# Fitting a nanobody to the strands and loops of a cupin

How does a binder grip a surface where oily side chains lie among acidic groups and exposed backbone? It must cover the nonpolar parts without stripping water from polar atoms and leaving them unpaired. That is the problem posed by this site on a bacterial ChrR-like cupin domain-containing protein.

Target sequence: MSTVPTNQLELIVADSSRLPWDILEVPQIEAKIPVKVLFSDPDTGMEVFLIRYAAGFTNTWHTHPHAHGMYVLDGVLNTHKGEYGPGSFVWFPEGGWMEHGATADNDCTIIFITNKPFAICYEVDDDHPYPIHS

Starting nanobody: EVQLVESGGGTVQPGGSLRLSCEVSGTITINNVLGWDRQAPGKQRELVATIGYFGYTKYADSVKGRFAISRDKDKNTVYLEMNNLKPEDTAVYYCDVRDNRDTDYGKPLSWGQGTQVTVSS

Here is the predicted structure of the unmutated complex.
């Protein structure tokens, strides 16, 4: 008989096919971005989202008080520094301004992972964590 | 311009349960965290529980496993389910909104008038 540990790790699982789409409303750019929350870590504030950018959508110039990664599942991620297809992982370090979204012809679906609690600040907002100009 | 109105407080015996409600008016963004603080007579205000825009929750150690925070986005309402209440849970409970960009949870941006919870035998 095999000996199996009795103090086994409990897993936290999100099946995205069973999760409803939620909406991130972004009044600063009059946008509604479909999101599925896959995980939120209470210890670090790390959050993992599935995000769908509609074709032609650009999340215009914004900054975060955290870093994040994007893994491209489908479509092409269009950023201020280039375009990245499925299987690409793009790391957005903390400290600067960015824009990204889908290309004109296709939706883009990504996994989005933060290293801290999610927050976002647009040019029109009053309290920027990082200056627009250096 | 965010307004918060608490209700559901009352008097219960130890081991009892209460559900607090907080109606939120105004715009809540992804940069905000909603939550509950409490203040007992002669004590400092303390954070009890928070819930983020998408449901990320955090609890004070003293209430973990007994309290549950939740949100109904359609009603723009935050709840605090309080179970297995103890005399030390007696306090005025305040619903509040905070800036999510501060991971240590600074001072609330706005809060309500409070609702009294009394746990007595």
């Amino acid at each position: 008989m095999s000996t199996v540990p009795t103090n086994q790790l409990e897993l936290i699982v999100a099946d995205s096919s069973r999760l409803p789409w939620d909406i991130l409303e972004v009044p600063q750019i009059e946008a509604k971005i479909p999101v599925k929350v896959l995980f939120s870590d209470p210890d670090t504030g790390m959050e993992v989202f599935l995000i769908r950018y509609a074709a032609g959508f650009t999340n215009t110039w914004h900054t975060h008080p955290h870093a994040h990664g994007m893994y491209v599942l489908d479509g092409v991620l269009n950023t201020h520094k280039g375009e990245y297809g499925p299987g690409s992982f793009v790391w957005f370090p903390e400290g600067g301004w960015m824009e990204h979204g889908a290309t004109a012809d296709n939706d883009c679906t990504i996994i989005f992972i933060t290293n801290k609690p999610f927050a976002i600040c647009y040019e029109v907002d009053d309290d920027h964590p990082y200056p627009i100009h250096s | 311009e965010v307004q918060l109105v608490e209700s559901g407080g009352g008097t219960v015996q130890p081991g009892g349960s209460l559900r607090l409600s907080c109606e939120v008016s105004g715009t809540i963004t992804i940069n905000n965290v909603l939550g509950w603080d409490r203040q007992a007579p002669g004590k400092q205000r303390e954070l009890v529980a928070t819930i983020g825009y998408f449901g990320y929750t955090k609890y004070a150690d003293s209430v973990k496993g007994r309290f549950a925070i939740s949100r109904d986005k359609d009603k723009n309402t935050v709840y605090l389910e309080m179970n297995n209440l103890k005399p030390e849970d007696t306090a005025v409970y305040y619903c509040d909104v905070r800036d999510n960009r501060d991971t240590d949870y600074g001072k609330p941006l706005s809060w309500g008038q409070g609702t009294q919870v009394t746990v007595s035998s």

All structures and mutation effects here are computed predictions, not measurements. Numbering is sequential along each chain, not an antibody scheme. Mutations are always in the binder, and each variant is compared with the reference, the best design so far.

## Binder loops facing target Leu24, Val37 and Phe118

Binder Asn31 and Tyr53 hydrogen-bond to the backbones of target Ile120 and Glu25, respectively. Tyr53 also rests on target Leu24, while binder Arg101 grazes target Ala119, Cys121 and Asp127. How would you rate Asn31Leu + Tyr53Met + Arg101Ala?

Very harmful, the prediction says, and no reliable binding pose emerges. Leucine's side chain cannot hydrogen-bond, which may contribute, but the mutations cannot be judged separately.

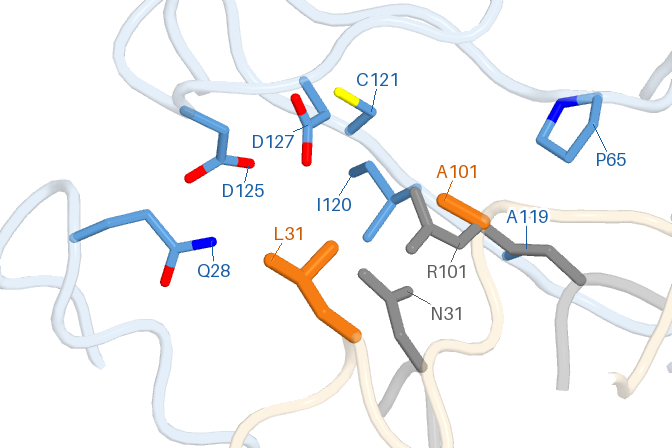
Arg101Ala and Asn31Leu near target Ala119, Ile120 and Asp127, with old side chains gray, new ones orange and target residues blue. In every panel, a dashed line is a polar contact in that particular model; some don't hold up in repeat predictions, and the text doesn't count them.

In CDR2, binder Phe54 lies against target Leu24, Val37 and Phe49, and binder Tyr56 against target Pro42 and Gly45. Does Phe54Leu + Tyr56Ile + Arg101Tyr raise, lower or preserve binding?

It lowers predicted binding sharply, leaving the nanobody's placement uncertain. Removing both aromatic rings from these CDR2 positions may sacrifice too much packing.

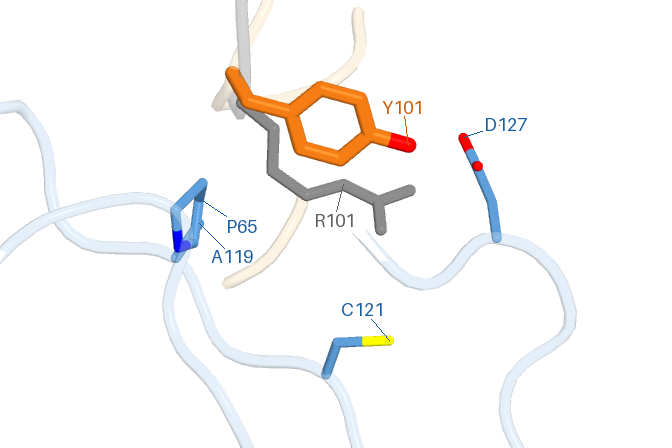
Arg101Tyr overlaid on the reference pose, near target Ala119, Cys121 and Asp127.

Phe54Leu + Tyr56Phe + Arg101His changes the same positions, keeping a ring where tyrosine meets target Pro42. Does this variant bind less well than the reference?

Yes, far less well in the prediction, with no dependable pose. Whatever a ring at binder position 56 offers, it does not rescue this combination.

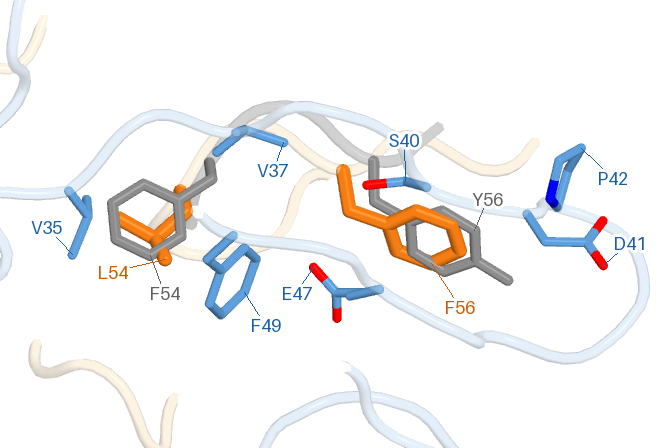
Phe54Leu and Tyr56Phe near target Val37, Pro42 and Phe49.

Binder Asn100 hydrogen-bonds to the backbone of target Phe118, whereas binder Thr103 has no lasting contact. Would you keep or drop Tyr56Thr + Asn100Asp + Thr103Asn?

Drop it; predicted binding suffers greatly. No trustworthy pose shows why, though a new negative charge could be unwelcome at a site bearing acidic residues.

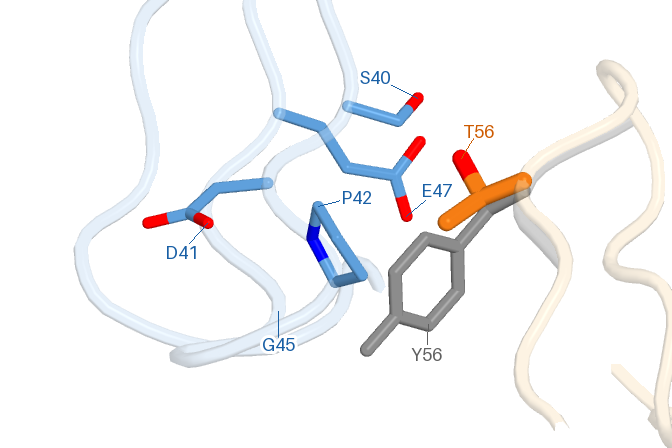
Tyr56Thr overlaid on the reference pose, near target Ser40, Pro42 and Gly45.

Phe54Val alone changes the side chain touching target Leu24, Val37 and Phe49. Would you expect it to improve, impair or maintain binding?

It is predicted to impair it. Valine still meets target Val37 and Phe49 but loses Leu24, suggesting that this hydrophobic patch rewards reach as well as oiliness.

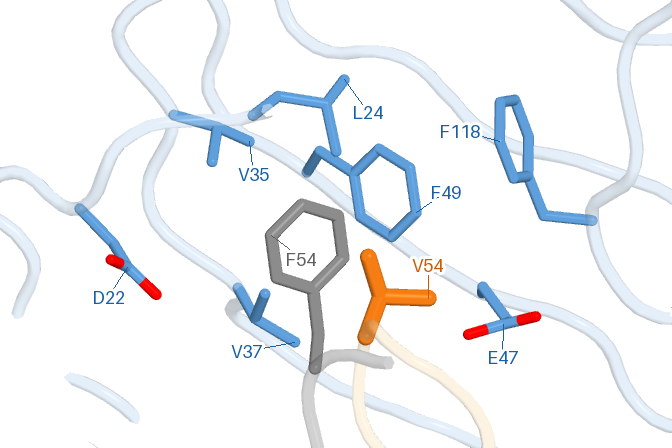
Phe54Val near target Leu24, Val37 and Phe49.

Binder Ile30 nestles against target Leu24, Phe118 and Ile120, sharing Leu24 with binder Tyr53. Is there any binding benefit from Ile30Arg + Tyr53Trp + Arg101His?

None; it is a large predicted liability, and the complex cannot be modelled with confidence. Placing a charge among nonpolar side chains is one plausible cause.

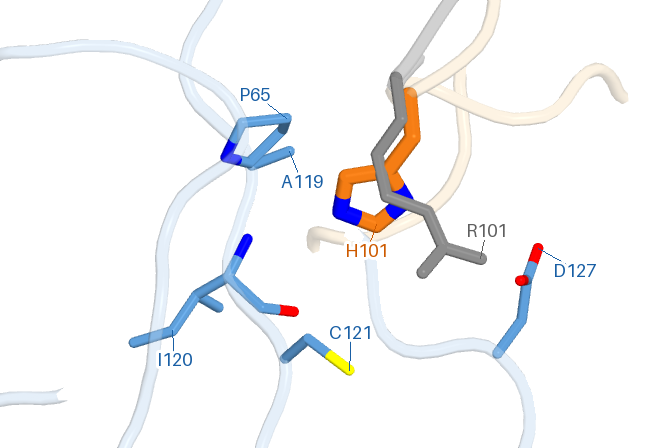
Arg101His overlaid on the reference pose, near target Ala119, Cys121 and Asp127.

## CDR3 and the target loop around Phe118

Binder Asn100 bonds to the backbone of target Phe118, while binder Asp102 and Gly106 make no persistent contact. How would you rate Asn100Arg + Asp102Leu + Gly106Asp?

Highly beneficial, by prediction, and this variant becomes the reference. Binder Arg100 keeps the backbone bond, touches target Pro117 and forms a salt bridge with target Glu47. Binder Leu102 settles against target Pro129, while binder Asp106 finds no steady partner. The charge pair and added nonpolar contact probably outweigh what is lost: binder Phe54 leaves target Phe49, and binder Tyr56 leaves target Gly45. No single mutation can claim the gain.

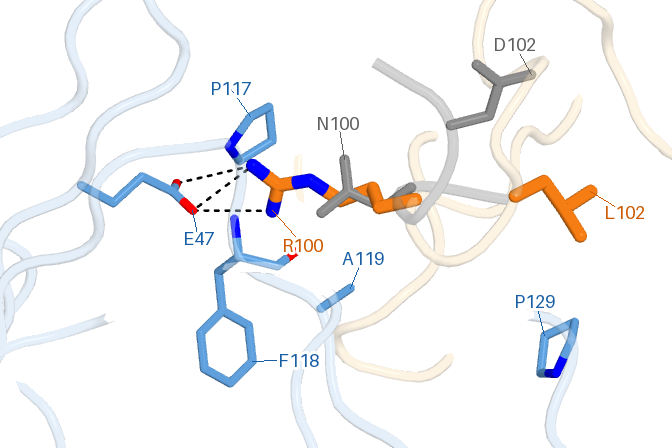
Asn100Arg and Asp102Leu near target Glu47, Phe118 and Pro129.

Binder Tyr56 now touches target Ser40 and bonds to its backbone. Binder Tyr53 still holds target Leu24 and Glu25, and binder Arg100 pairs with target Glu47. Does Tyr53Pro + Tyr56Leu + Arg100Glu raise, lower or preserve binding?

It lowers computed binding greatly, with no convincing pose. Glutamate could repel target Glu47, and proline could distort CDR2.

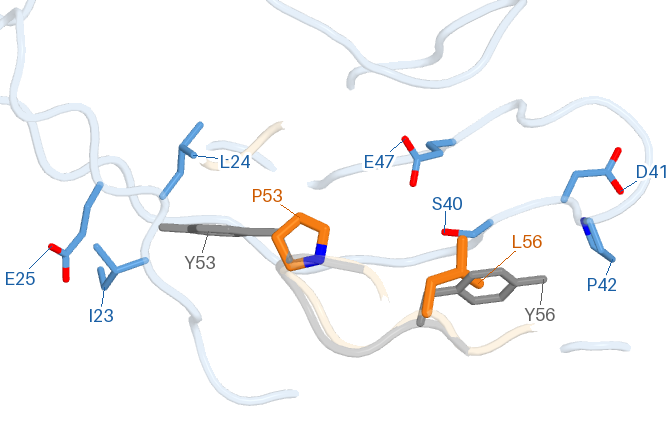
Tyr56Leu and Tyr53Pro overlaid on the reference pose, near target Leu24, Glu25 and Ser40.

## CDR1 and CDR2 beside target Leu24 and Ser40

Binder Ile30 rests on target Leu24 and Phe118, and Ile30Val shortens it by one carbon. Does this variant bind less well than the reference?

Yes, it is predicted to bind less well. Valine keeps both partners, and binder Asn31 even gains contact with target Ala119, so the contacts do not explain the decline.

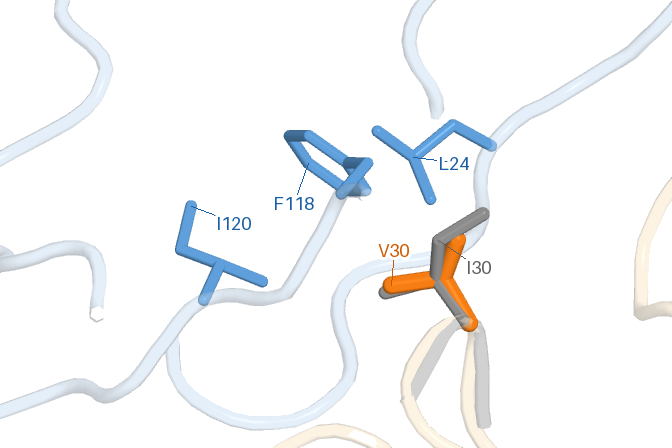
Ile30Val near target Leu24, Phe118 and Ile120.

Tyr56Val puts a small, branched side chain where tyrosine touches target Ser40 and bonds to its backbone. Would you keep it or drop it?

Keep it; predicted binding improves, and this becomes the reference. Valine retains the contact with target Ser40 without the hydrogen bond. Perhaps a compact nonpolar group fits more easily, although the contacts alone do not account for the gain.

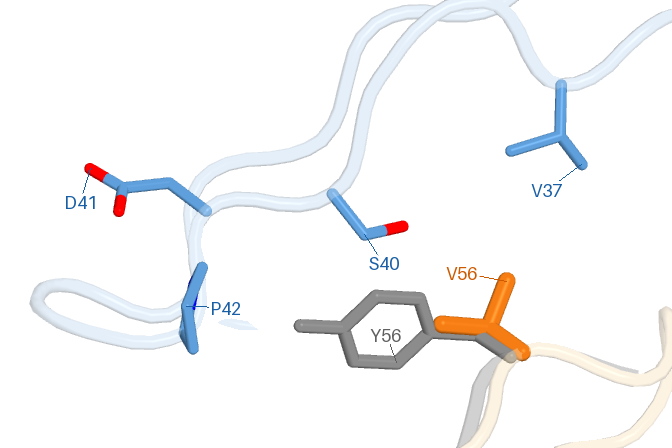
Tyr56Val near target Val37, Ser40 and Pro42.

Binder Phe54 now spans target Asp22, Leu24, Val35 and Val37. Binder Ile30 meets target Leu24 and Phe118, and binder Lys58 brushes target Pro42. Should Ile30Phe + Phe54Ile + Lys58Ser improve, impair or maintain binding?

It is expected to impair it severely, and the pose is uncertain. Exchanging isoleucine and phenylalanine preserves their combined hydrophobicity, so the shape at each position may matter, though Lys58Ser could also contribute.

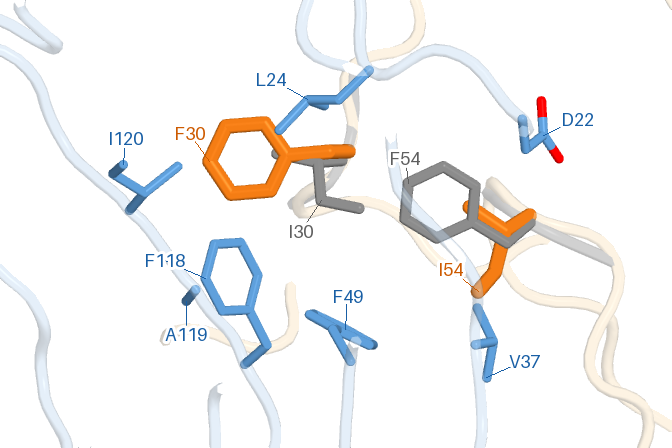
Phe54Ile and Ile30Phe overlaid on the reference pose, near target Leu24, Val37 and Phe118.

## Target Ser40, Glu47 and Pro129

Binder Val56 touches target Ser40, binder Arg100 engages target Glu47 and Phe118, and binder Leu102 leans on target Pro129. Is there any binding benefit from Val56Tyr + Arg100Asn + Leu102Gly?

None; the predicted loss is large. Tyrosine touches target Ser40 and Pro42, but asparagine only skims the surface and glycine makes no stable contact. Binder Arg101, though unchanged, loses the packing against target Pro129 and Tyr130 that it has in the reference. Its neighbours may help position it.

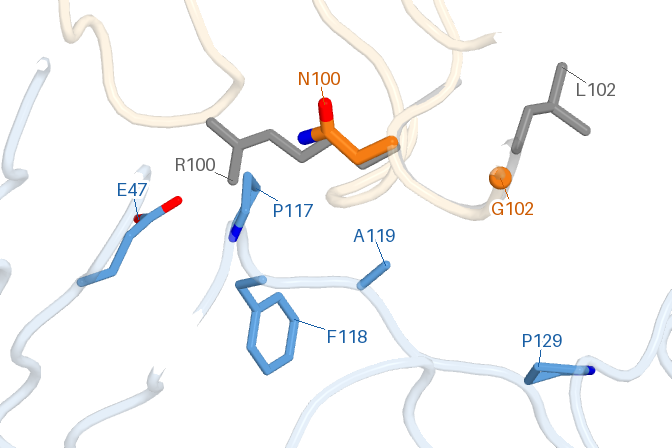
Arg100Asn and Leu102Gly near target Glu47, Phe118 and Pro129.

Val56Tyr + Arg100Asn + Leu102Asp replaces those same partners of target Ser40, Glu47 and Pro129, this time with an acid at binder position 102. How would you rate it?

Very harmful, as modelled. Binder Asn100 bonds to the backbone of target Phe118, but the salt bridge and the packing against target Pro129 and Tyr130 disappear. Added contacts from binder Asn31 to target Ala119 and binder Phe54 to target Phe49 apparently cannot compensate. This variant is simply the starting design plus Gly106Asp, so that mutation alone is unlikely to explain the earlier gain.

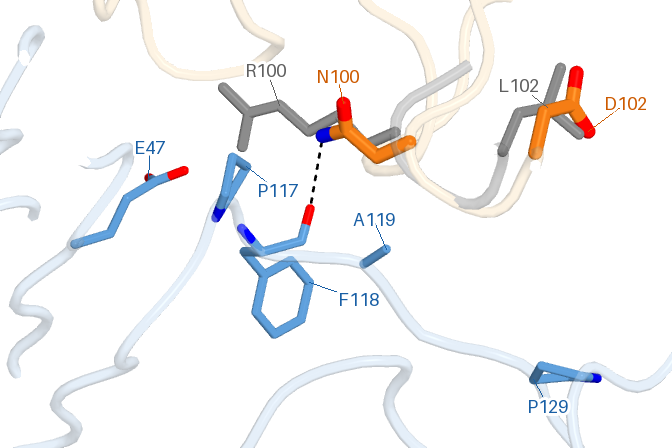
Arg100Asn and Leu102Asp near target Glu47, Phe118 and Pro129.

Binder Val56 sits against target Ser40, binder Lys58 lightly meets target Pro42, and binder Arg101 lies along target Pro129 and Tyr130. Does Val56Ile + Lys58Trp + Arg101Trp raise, lower or preserve binding?

It lowers predicted binding steeply and yields no reliable pose. The tryptophans add bulk and remove positive charges, and either effect could be costly here.

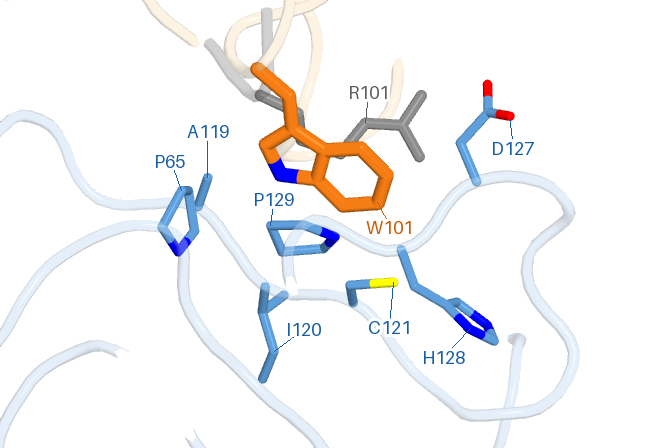
Arg101Trp near target Ala119, Asp127 and Pro129.

Val56His puts a polar ring where valine meets target Ser40. Does this variant bind less well than the reference?

Yes, modelled binding is weaker. Histidine makes no consistent contact with the target, so lost packing against Ser40 is a likely reason.

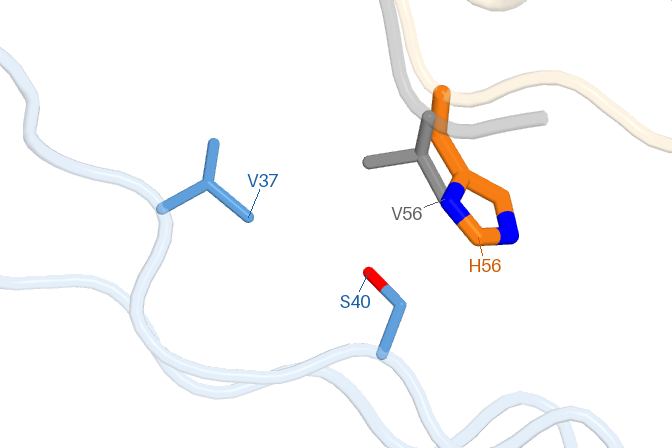
Val56His near target Val37 and Ser40.

## The whole interface

The best design carries Tyr56Val + Asn100Arg + Asp102Leu + Gly106Asp. It is predicted to bind far better than the starting nanobody, with a confidently modelled interface.

Final sequence: EVQLVESGGGTVQPGGSLRLSCEVSGTITINNVLGWDRQAPGKQRELVATIGYFGVTKYADSVKGRFAISRDKDKNTVYLEMNNLKPEDTAVYYCDVRDRRLTDYDKPLSWGQGTQVTVSS

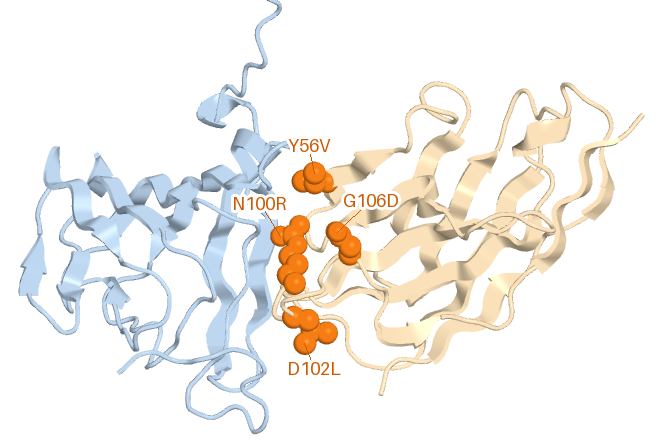
The final complex, with the target pale blue, the binder pale orange and side chains that differ from the start as orange spheres.

The predictions favor a binder that covers the patch around target Leu24 with well-fitting hydrophobic groups: isoleucine at binder position 30 and phenylalanine at 54, each better than valine. Binder Asn31 and Tyr53 supply hydrogen bonds to the backbones of target Ile120 and Glu25, though neither is tested alone. Beside target Ser40, compact valine at binder position 56 is favored over tyrosine or histidine.

In CDR3, the favored arrangement combines binder Arg100, paired with target Glu47 and bonded to the Phe118 backbone, with binder Leu102 against target Pro129 and binder Arg101 along target Pro129 and Tyr130. The predictions argue against shortening binder residues 30 or 54, or giving up Arg100 and Leu102 together. More tentatively, since the evidence comes from combined mutations, they discourage a charge at binder position 30, an acid at 100 and aromatic replacements at 101.